# Fitting a minibinder to a DUF982 protein

A tryptophan sits at one edge of a helical patch on a DUF982 domain-containing protein from an unclassified Mesorhizobium. Leucines, a valine and a methionine extend this nonpolar surface, with glutamines and a glutamate nearby. This protein is the target of a 92-residue minibinder.

Target sequence: MSIMWWNGRVPVRGDRVGIIEMVGDVQKASQKLLGWNLGGPRWAQAVQACMEALEGRITPDEARDAFREAAAEQGMYLPNLAVSPQVTLQ

Starting binder: SKKIKMAKKRLRKLKGMPKYLADVLLFIRLAIDESEDKKEKKVFKKVYKLLRELADYFRKNGVDYNNISDDYKFEFDKVIDEILKILDEAEN

Computed backbone of the complex, before any changes:
């Protein structure tokens, strides 16, 4: 199955202190969500959105928006490092 | 296999918590994509199909995960036990 790229990047804290990950696709976002496992409402919405994107029922960009909200809920989102979707081309 | 062991561990922790069905589905879906072993991939596809059928069954019946009946909780646990058996057999 091909990588489901979305427009732009969602910058999040990585697995180690000082590591930053620029999340640009549904598959990487899914890996992050499963690793966070905190169970908040935005996390639950993002898990569902990523699953539906992988099944082809919603767009990768819709999953991106849900993932960003989950990252913010988890304290993992780094908004100062975000770039415009129009500037970040894959 | 490491992915099978991780899948079993996750399923055991989520057993009895039907509201996390989407989480388990997501994990198994990624395991299919990440597996390089053809036999392991077939096992995860079989598991995925069973979980999707359970999810579809719950959706068609309007299951409220915040107030799930004992009958639906029993069905969830039964499917998880069947999947654990499939994964046990795949390790041997």
């Amino acid at each position: 199955m091909s990588i489901m790229w979305w427009n732009g990047r969602v910058p999040v804290r990585g697995d180690r202190v000082g590591i930053i990950e620029m999340v640009g696709d549904v598959q990487k976002a899914s890996q992050k969500l499963l690793g966070w496992n905190l169970g908040g409402p935005r996390w639950a919405q993002a898990v569902q959105a990523c699953m539906e994107a992988l099944e082809g029922r919603i767009t990768p960009d819709e999953a991106r928006d849900a993932f960003r909200e989950a990252a913010a809920e988890q304290g993992m989102y780094l908004p100062n490092l975000a770039v415009s979707p129009q500037v970040t081309l894959q | 296999s490491k992915k099978i062991k991780m899948a079993k561990k996750r399923l055991r922790k989520l057993k009895g918590m039907p509201k996390y069905l989407a989480d388990v589905l997501l994990f198994i879906r990624l395991a299919i994509d990440e597996s390089e072993d053809k036999k392991e991939k077939k096992v995860f596809k079989k598991v995925y199909k069973l979980l999707r059928e359970l999810a579809d069954y719950f959706r068609k019946n309007g299951v409220d995960y915040n107030n799930i009946s004992d009958d639906y909780k029993f069905e969830f646990d039964k499917v998880i036990d069947e999947i654990l058996k499939i994964l046990d057999e795949a390790e041997n």

All structures and binding changes here are computed by a model, and none is measured. Each candidate carries a few replacements in the binder and is compared with the incumbent, the best design so far.

## Helix 2 and its flanks

Problem: On binder helix 2, L30 rests against target S30 and Q31, D33 touches target M1, and E34 hydrogen-bonds to target Q31. Does L30V+D33F+E34K gain or lose affinity?

Solution: It loses a great deal of predicted affinity, and no reliable pose emerges. Shortening the leucine and reversing the glutamate's charge may both undermine the fit around target Q31.

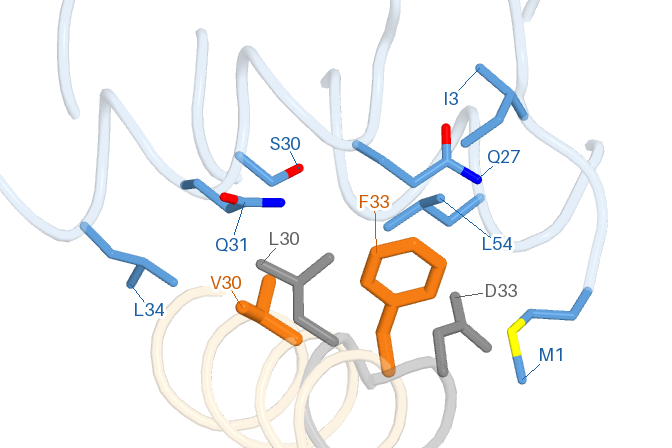
L30V and D33F near target M1, S30 and Q31, with old side chains gray, new ones orange and target residues blue. Only one of the repeated predictions is pictured each time, with dashes for its possible hydrogen bonds; a bond that most other predictions lack is treated as absent in the text.

Problem: Binder R10 hydrogen-bonds to the backbone of target L34, Y20 lies against target W43, and L30 and E34 meet target Q31. Is R10N+Y20L+L30K+E34Y worse at binding than the incumbent?

Solution: Yes, it is predicted to be far worse, and its placement is uncertain. Disturbing both ends of the interface while putting a charge at a packing position is probably too much.

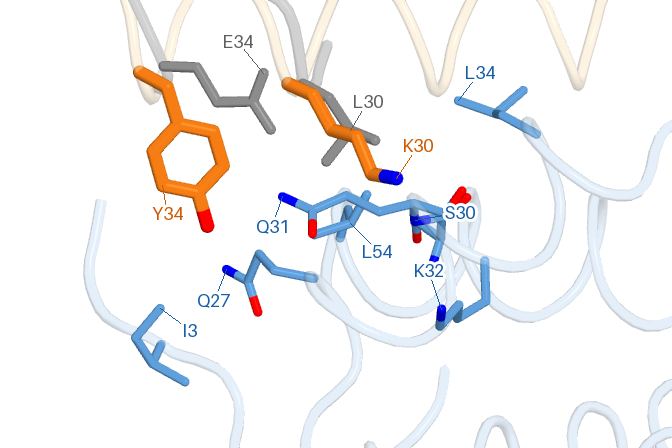
L30K and E34Y, laid onto the incumbent's pose, near target Q27, S30 and Q31.

Problem: Binder Y20 touches target W43, and R29 lies along target M1 and L54. Could Y20D+R29P boost binding?

Solution: No, modelled binding drops sharply, with no convincing complex. Proline lacks the backbone hydrogen a helix needs and may distort helix 2, while aspartate cannot supply aromatic packing.

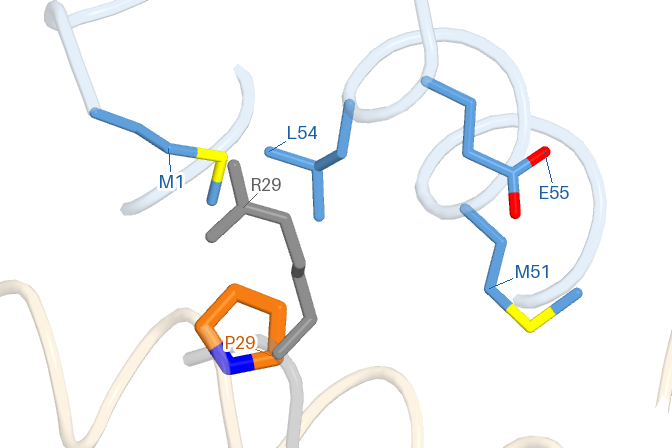
R29P near target M1, M51, L54 and E55.

Problem: Binder R10 holds the backbone of target L34 from helix 1, and R52 forms a salt bridge with target E55 from helix 3. Would R10F+R52P give the target a stronger partner?

Solution: No, the prediction is a much weaker partner without a settled pose. Neither new side chain can make the old polar bond, and proline may also disrupt helix 3.

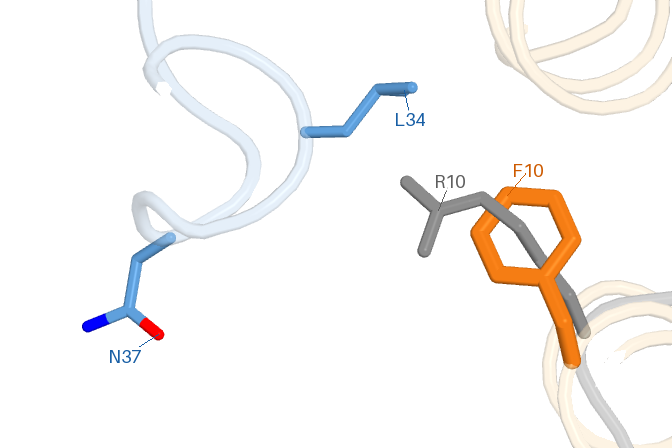
R10F near target L34 and N37.

## Around the tryptophan and the central patch

Problem: Binder L21 has no lasting target contact, A22 grazes target V47 and Q48, D23 meets target W43, and D33 meets target M1. Does affinity rise or fall with L21F+A22Y+D23Y+D33V?

Solution: Predicted affinity rises, and this candidate becomes the incumbent. Y22 contacts target Q48 and M51 and hydrogen-bonds to target E52, while Y23 covers target L34, L38 and W43. V33 still touches target M1, F21 stays off the interface, and binder R10 loses its hydrogen bond. Removing two aspartates from nonpolar surroundings may matter as much as adding rings.

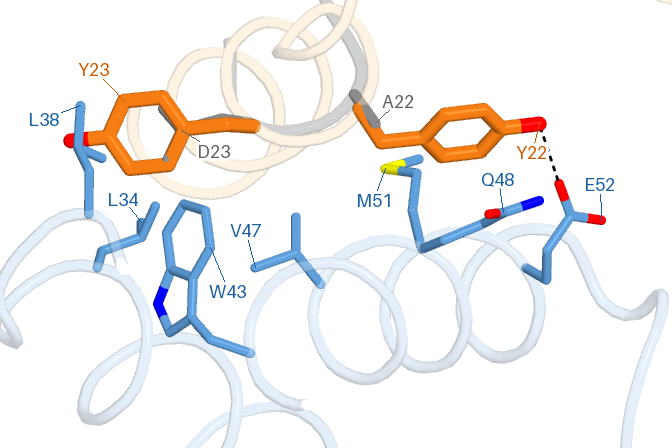
D23Y and A22Y near target L34, W43, Q48, M51 and E52.

Problem: Binder L26 nestles among target S30, L34, V47 and M51, and V33 touches target M1. Does L26V+V33I bind less well than the incumbent?

Solution: Yes, computed binding is worse. V26 no longer reaches target V47, and I33 only brushes target Q27. Valine is probably too short for this central spot, though either replacement could contribute.

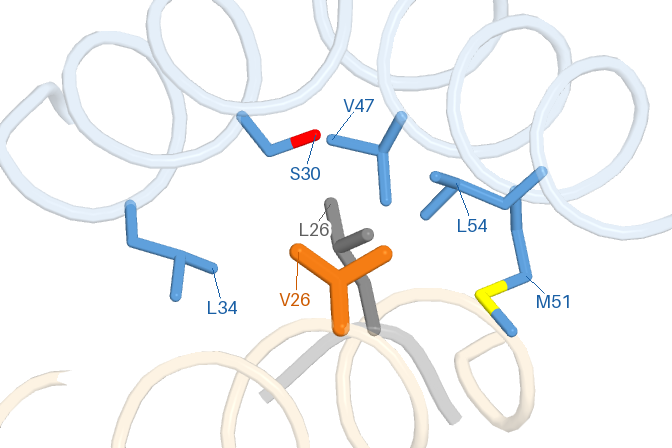
L26V among target S30, L34, V47 and M51.

Problem: Binder L26 and L30 both press on target S30 and L34, while Y48 and R52 bond to target E55. Could L26K+L30K+Y48F+R52Q strengthen binding?

Solution: No, binding is expected to weaken greatly, and no trustworthy pose is found. The lysines would likely bury charge against nonpolar surface, while the helix 3 replacements remove a hydroxyl and a charge that suit target E55.

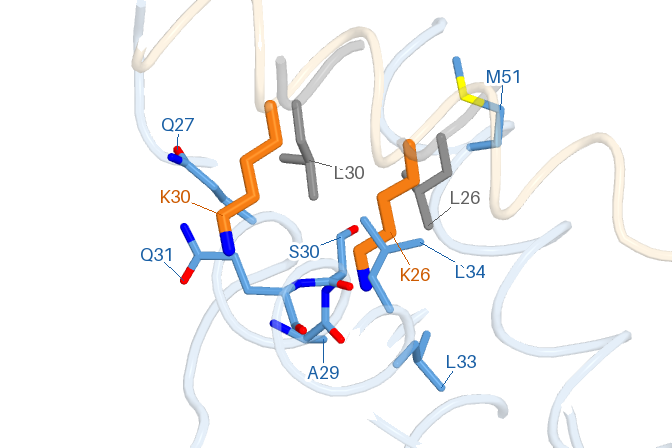
L26K and L30K, laid onto the incumbent's pose, near target S30, Q31, L34 and M51.

Problem: Binder L14 skims target L38, Y23 spans target L34, L38 and W43, and F27 leans on target L34. Can you work out whether L14A+Y23V+F27S makes a stronger partner?

Solution: The model makes it a weaker one. V23 keeps only target W43, S27 still touches target L34, and A14 has no stable contact. Binder Y20 also leaves target W43. Shrinking three side chains together probably thins the packing along this edge.

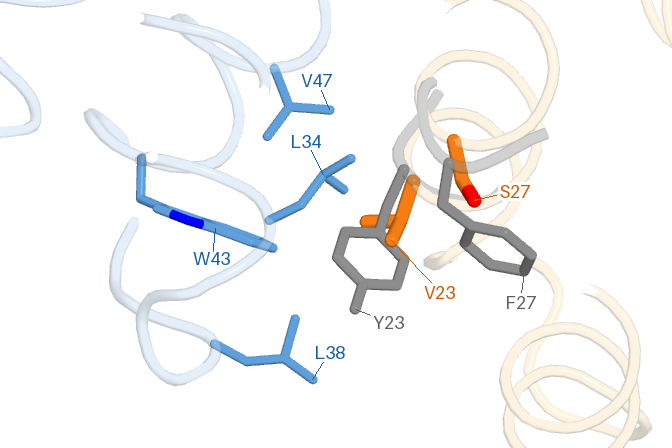
Y23V and F27S near target L34, L38 and W43.

Problem: Binder Y22 contacts target Q48, M51 and E52, Y23 covers the area around target W43, R29 touches target M51, and R59 sits near the like-charged target R57. Does Y22I+Y23A+R29K+R59K gain or lose affinity?

Solution: Neither: predicted affinity is about level, so the incumbent stays. I22 meets target V47 and Q48, A23 makes only glancing contacts, and K59 has no steady partner. K29 gains a salt bridge to target E55 as binder R52 loses its own. Gains and losses may cancel.

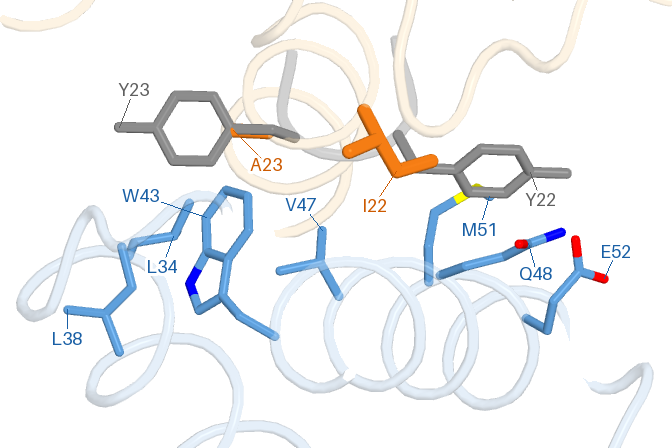
Y22I and Y23A near target L34, W43, V47 and Q48.

Problem: Binder L26 fills the central patch, L30 touches target S30, Q31 and L34, and Y48 engages target M51 and E55. Is L26S+L30Y+Y48H a poorer binder than the incumbent?

Solution: Yes, far poorer by prediction, with no dependable docking. Serine probably leaves the central patch unfilled, and tyrosine may crowd the space beside it.

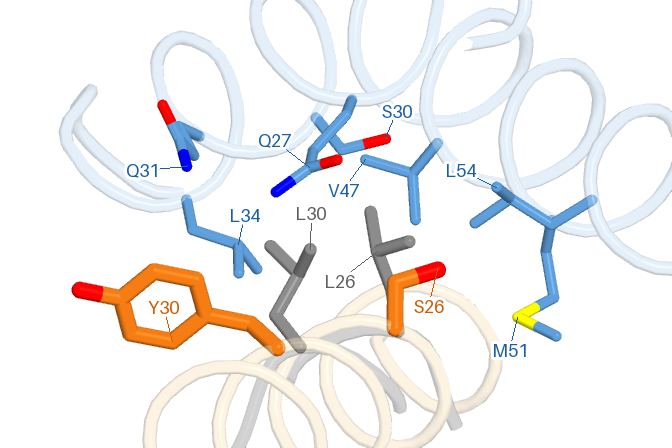
L26S and L30Y, laid onto the incumbent's pose, near target S30, Q31, L34 and V47.

## Toward the target's L54 and Q27

Problem: Binder R29 rests on target M51, and V33 on target M1. Could R29K+V33M improve binding?

Solution: No, modelled binding stays about the same, and neither replacement is kept. K29 forms a salt bridge with target E55 and M33 reaches target Q27 and L54. Binder Y22 loses its hydrogen bond to target E52, which may offset these additions.

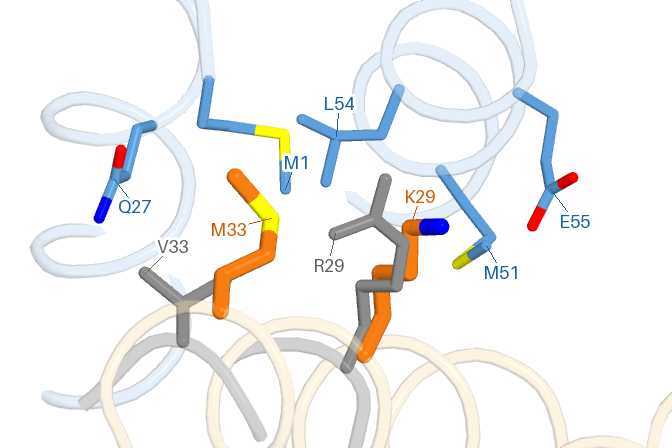
R29K and V33M near target Q27, M51, L54 and E55.

Problem: Binder Y23 lies across target L34, L38 and W43, while V33 touches only target M1. Would Y23A+V33M offer the target a stronger partner?

Solution: Yes, it is predicted to be stronger and becomes the incumbent. A23 retains target W43, M33 spans target M1, Q27 and L54, and binder E34 gains a hydrogen bond to target Q27. Methionine's flexible reach plausibly outweighs the lost tyrosine contacts. Yet each replacement has appeared in a level candidate, so context seems to matter.

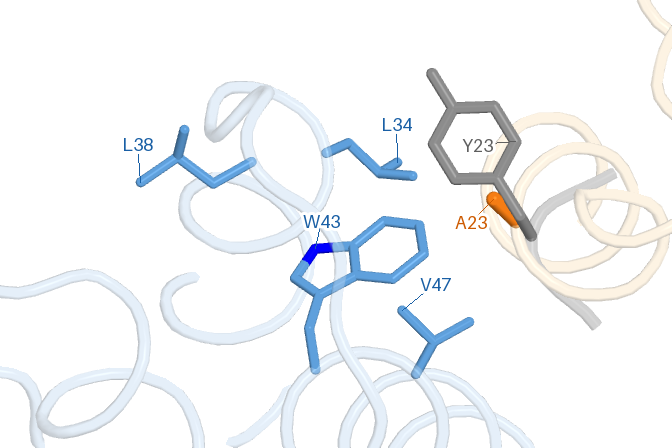
Y23A near target L34, L38, W43 and V47.

## The polar rim and the patch within it

Problem: Binder E34 hydrogen-bonds to target Q27 and Q31, Y48 engages target M51 and E55, and R52 lies near target R57. Which way does affinity move with E34Q+Y48H+R52P?

Solution: Computed affinity falls steeply. Q34 touches target Q31 without the hydrogen bonds, and H48 and P52 make no lasting contact. A new bond from binder N66 to target Q48 apparently cannot offset these losses and a possible kink in helix 3.

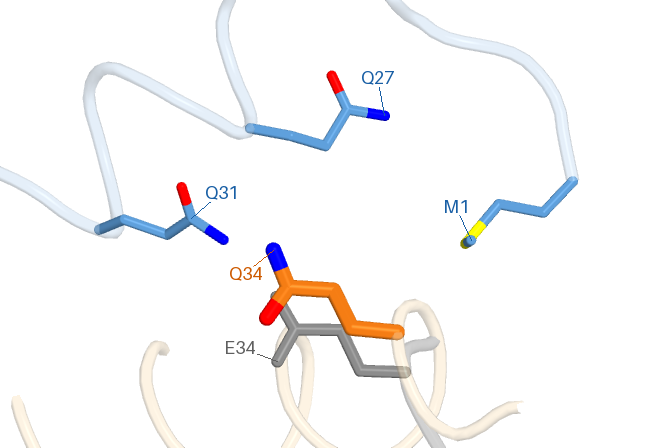
E34Q near target M1, Q27 and Q31.

Problem: Binder Y22 now only brushes the target, L25 and L26 press on target M51, and R29 bonds to target L54 and E55. Is Y22E+L25N+L26A+R29M worse than the incumbent?

Solution: Yes, predicted binding is much worse, and the pose is unresolved. The likely cause is stripping nonpolar cover from target M51 while also removing the arginine's polar bonds.

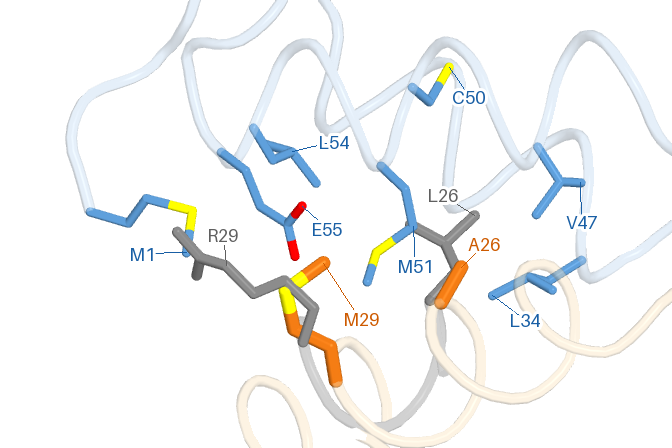
L26A and R29M near target V47, M51, L54 and E55.

Problem: Binder Y22 grazes target V47, Q48 and M51, while D71 and F76 on helix 4 have no regular target contact. Could Y22T+D71E+F76L boost binding?

Solution: Yes, expected binding improves, and all three replacements carry forward. T22 settles against the same target residues and hydrogen-bonds to target Q48, and binder L30 now reaches target Q27. Threonine's methyl and hydroxyl seem suited to this mixed surface. Binder E71 and L76 stay off the interface, but indirect effects remain possible.

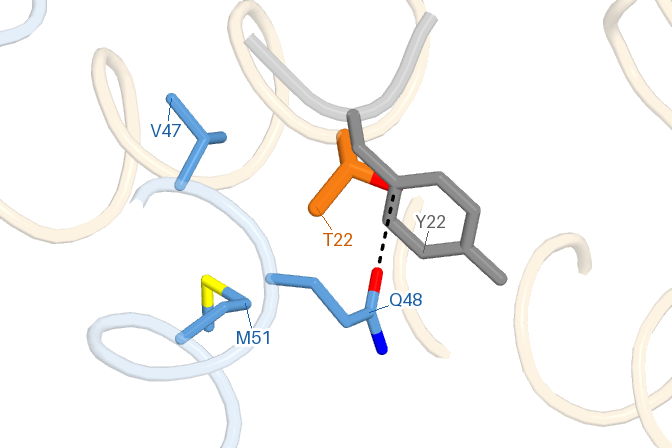
Y22T near target V47, Q48 and M51.

Problem: Binder R10 bonds to the backbone of target L34, A23 touches target W43, and R59 sits near target R57. Can you tell whether R10M+A23K+R59K makes a stronger partner?

Solution: It makes a far weaker one in the model. K23 touches target L34 and W43, M10 and K59 have no stable contacts, and binder T22 loses its hydrogen bond. Lost polar bonds and a charge beside nonpolar residues probably outweigh any relief of repulsion.

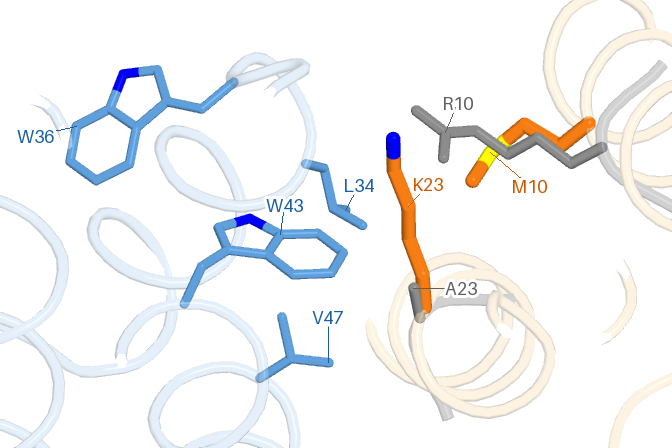
A23K and R10M near target L34, W36 and W43.

Problem: Binder T22 hydrogen-bonds to target Q48, A23 meets target W43, F27 meets target L34, and Y48 holds target M51 and E55. Does T22I+A23E+F27Y+Y48L gain or lose affinity?

Solution: It suffers a large predicted loss. Binder I22, E23 and Y27 all keep their packing, but I22 lacks the hydrogen bond and L48 disengages. Losing two bonding hydroxyls and returning an acid to the tryptophan's side may each contribute.

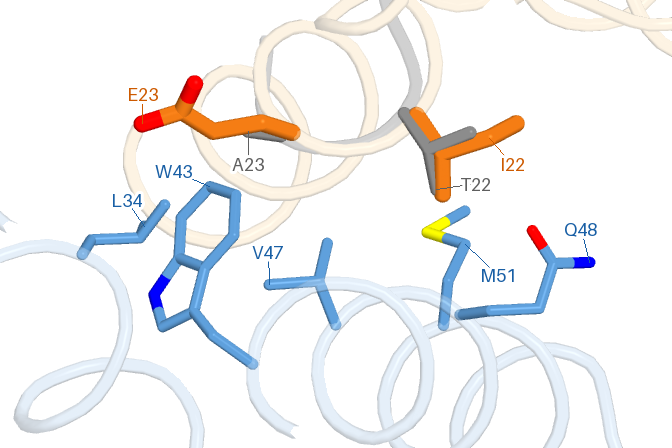
T22I and A23E near target L34, W43, V47 and Q48.

Problem: Binder T22 fits against target V47, Q48 and M51, F27 touches target L34, L30 spans target Q27, S30 and Q31, and R52 pairs with target E55. Does T22S+F27Y+L30I+R52V bind worse than the incumbent?

Solution: Yes, it is computed to bind worse. Y27 keeps target L34, but S22 only skims the surface, I30 retains just target S30, and V52 cannot form the salt bridge. Even similar side chains seem to fit less closely here.

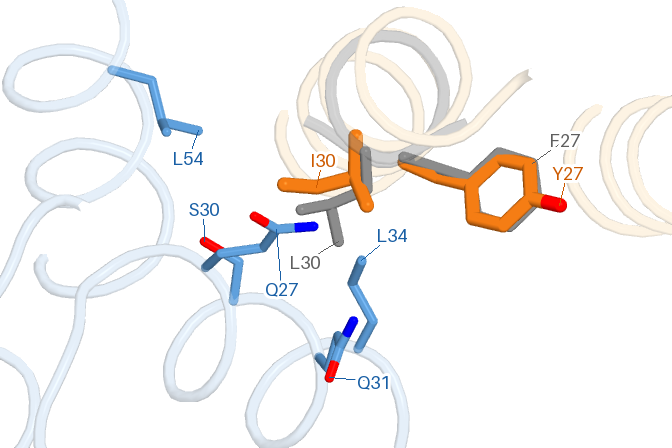
L30I and F27Y near target Q27, S30, Q31 and L34.

Problem: Binder T22 bonds to target Q48, L26 occupies the central patch, and L30 and E34 meet target Q27 and Q31. Could T22I+L26F+L30N+E34L tighten binding?

Solution: No, predicted binding weakens severely, with no credible pose. Phenylalanine may overfill the center, while the other replacements remove hydrogen-bonding groups and make a packing position polar.

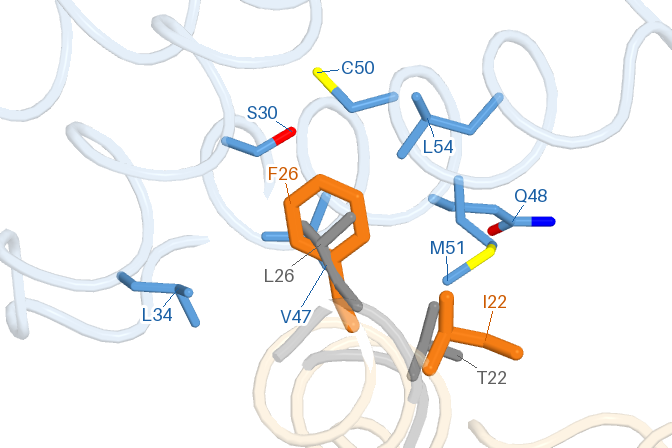
L26F and T22I near target L34, V47, Q48 and M51.

## The whole interface

The best design is the incumbent produced by Y22T+D71E+F76L. It differs from the start by L21F+A22T+D23A+D33M+D71E+F76L, has a confidently modelled interface, and is predicted to bind far better.

Final binder: SKKIKMAKKRLRKLKGMPKYFTAVLLFIRLAIMESEDKKEKKVFKKVYKLLRELADYFRKNGVDYNNISDEYKFELDKVIDEILKILDEAEN

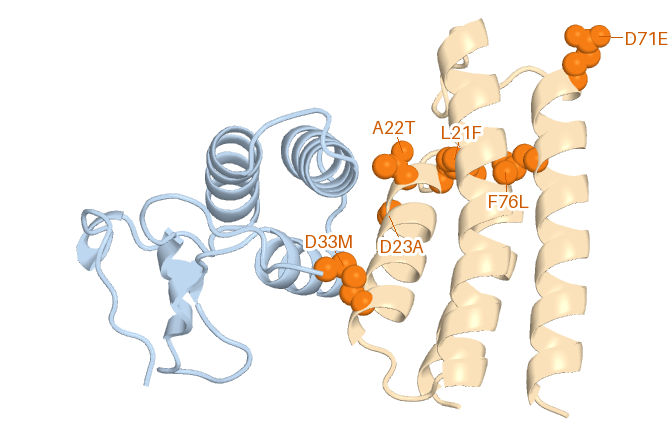
The final complex, with the target pale blue, the binder pale orange and side chains that differ from the start as orange spheres.

The predictions favor a largely nonpolar face on binder helix 2, centered on L26 against target S30, L34, V47, C50 and M51. Binder L25, F27 and L30 surround it, and Y20 lies against target W43. Every candidate that replaces binder L26 or L30 fares worse, although always with other replacements present.

Toward the ends of that face, the favored combination is a compact, hydrogen-bonding threonine at binder position 22, an uncharged residue at 23, where alanine suffices, and a long, flexible methionine at 33. Polar partners complete the rim: binder R10 for the backbone of target L34, E34 for target Q27 and Q31, and binder R29, Y48 and R52 for target E55.

Because the replacements come in groups, lessons about single positions remain inferences. Taken together, the predictions argue against charges at binder positions 23, 26 and 30, resizing the central leucines, placing proline in the contacting helices, and giving up the rim's hydrogen bonds.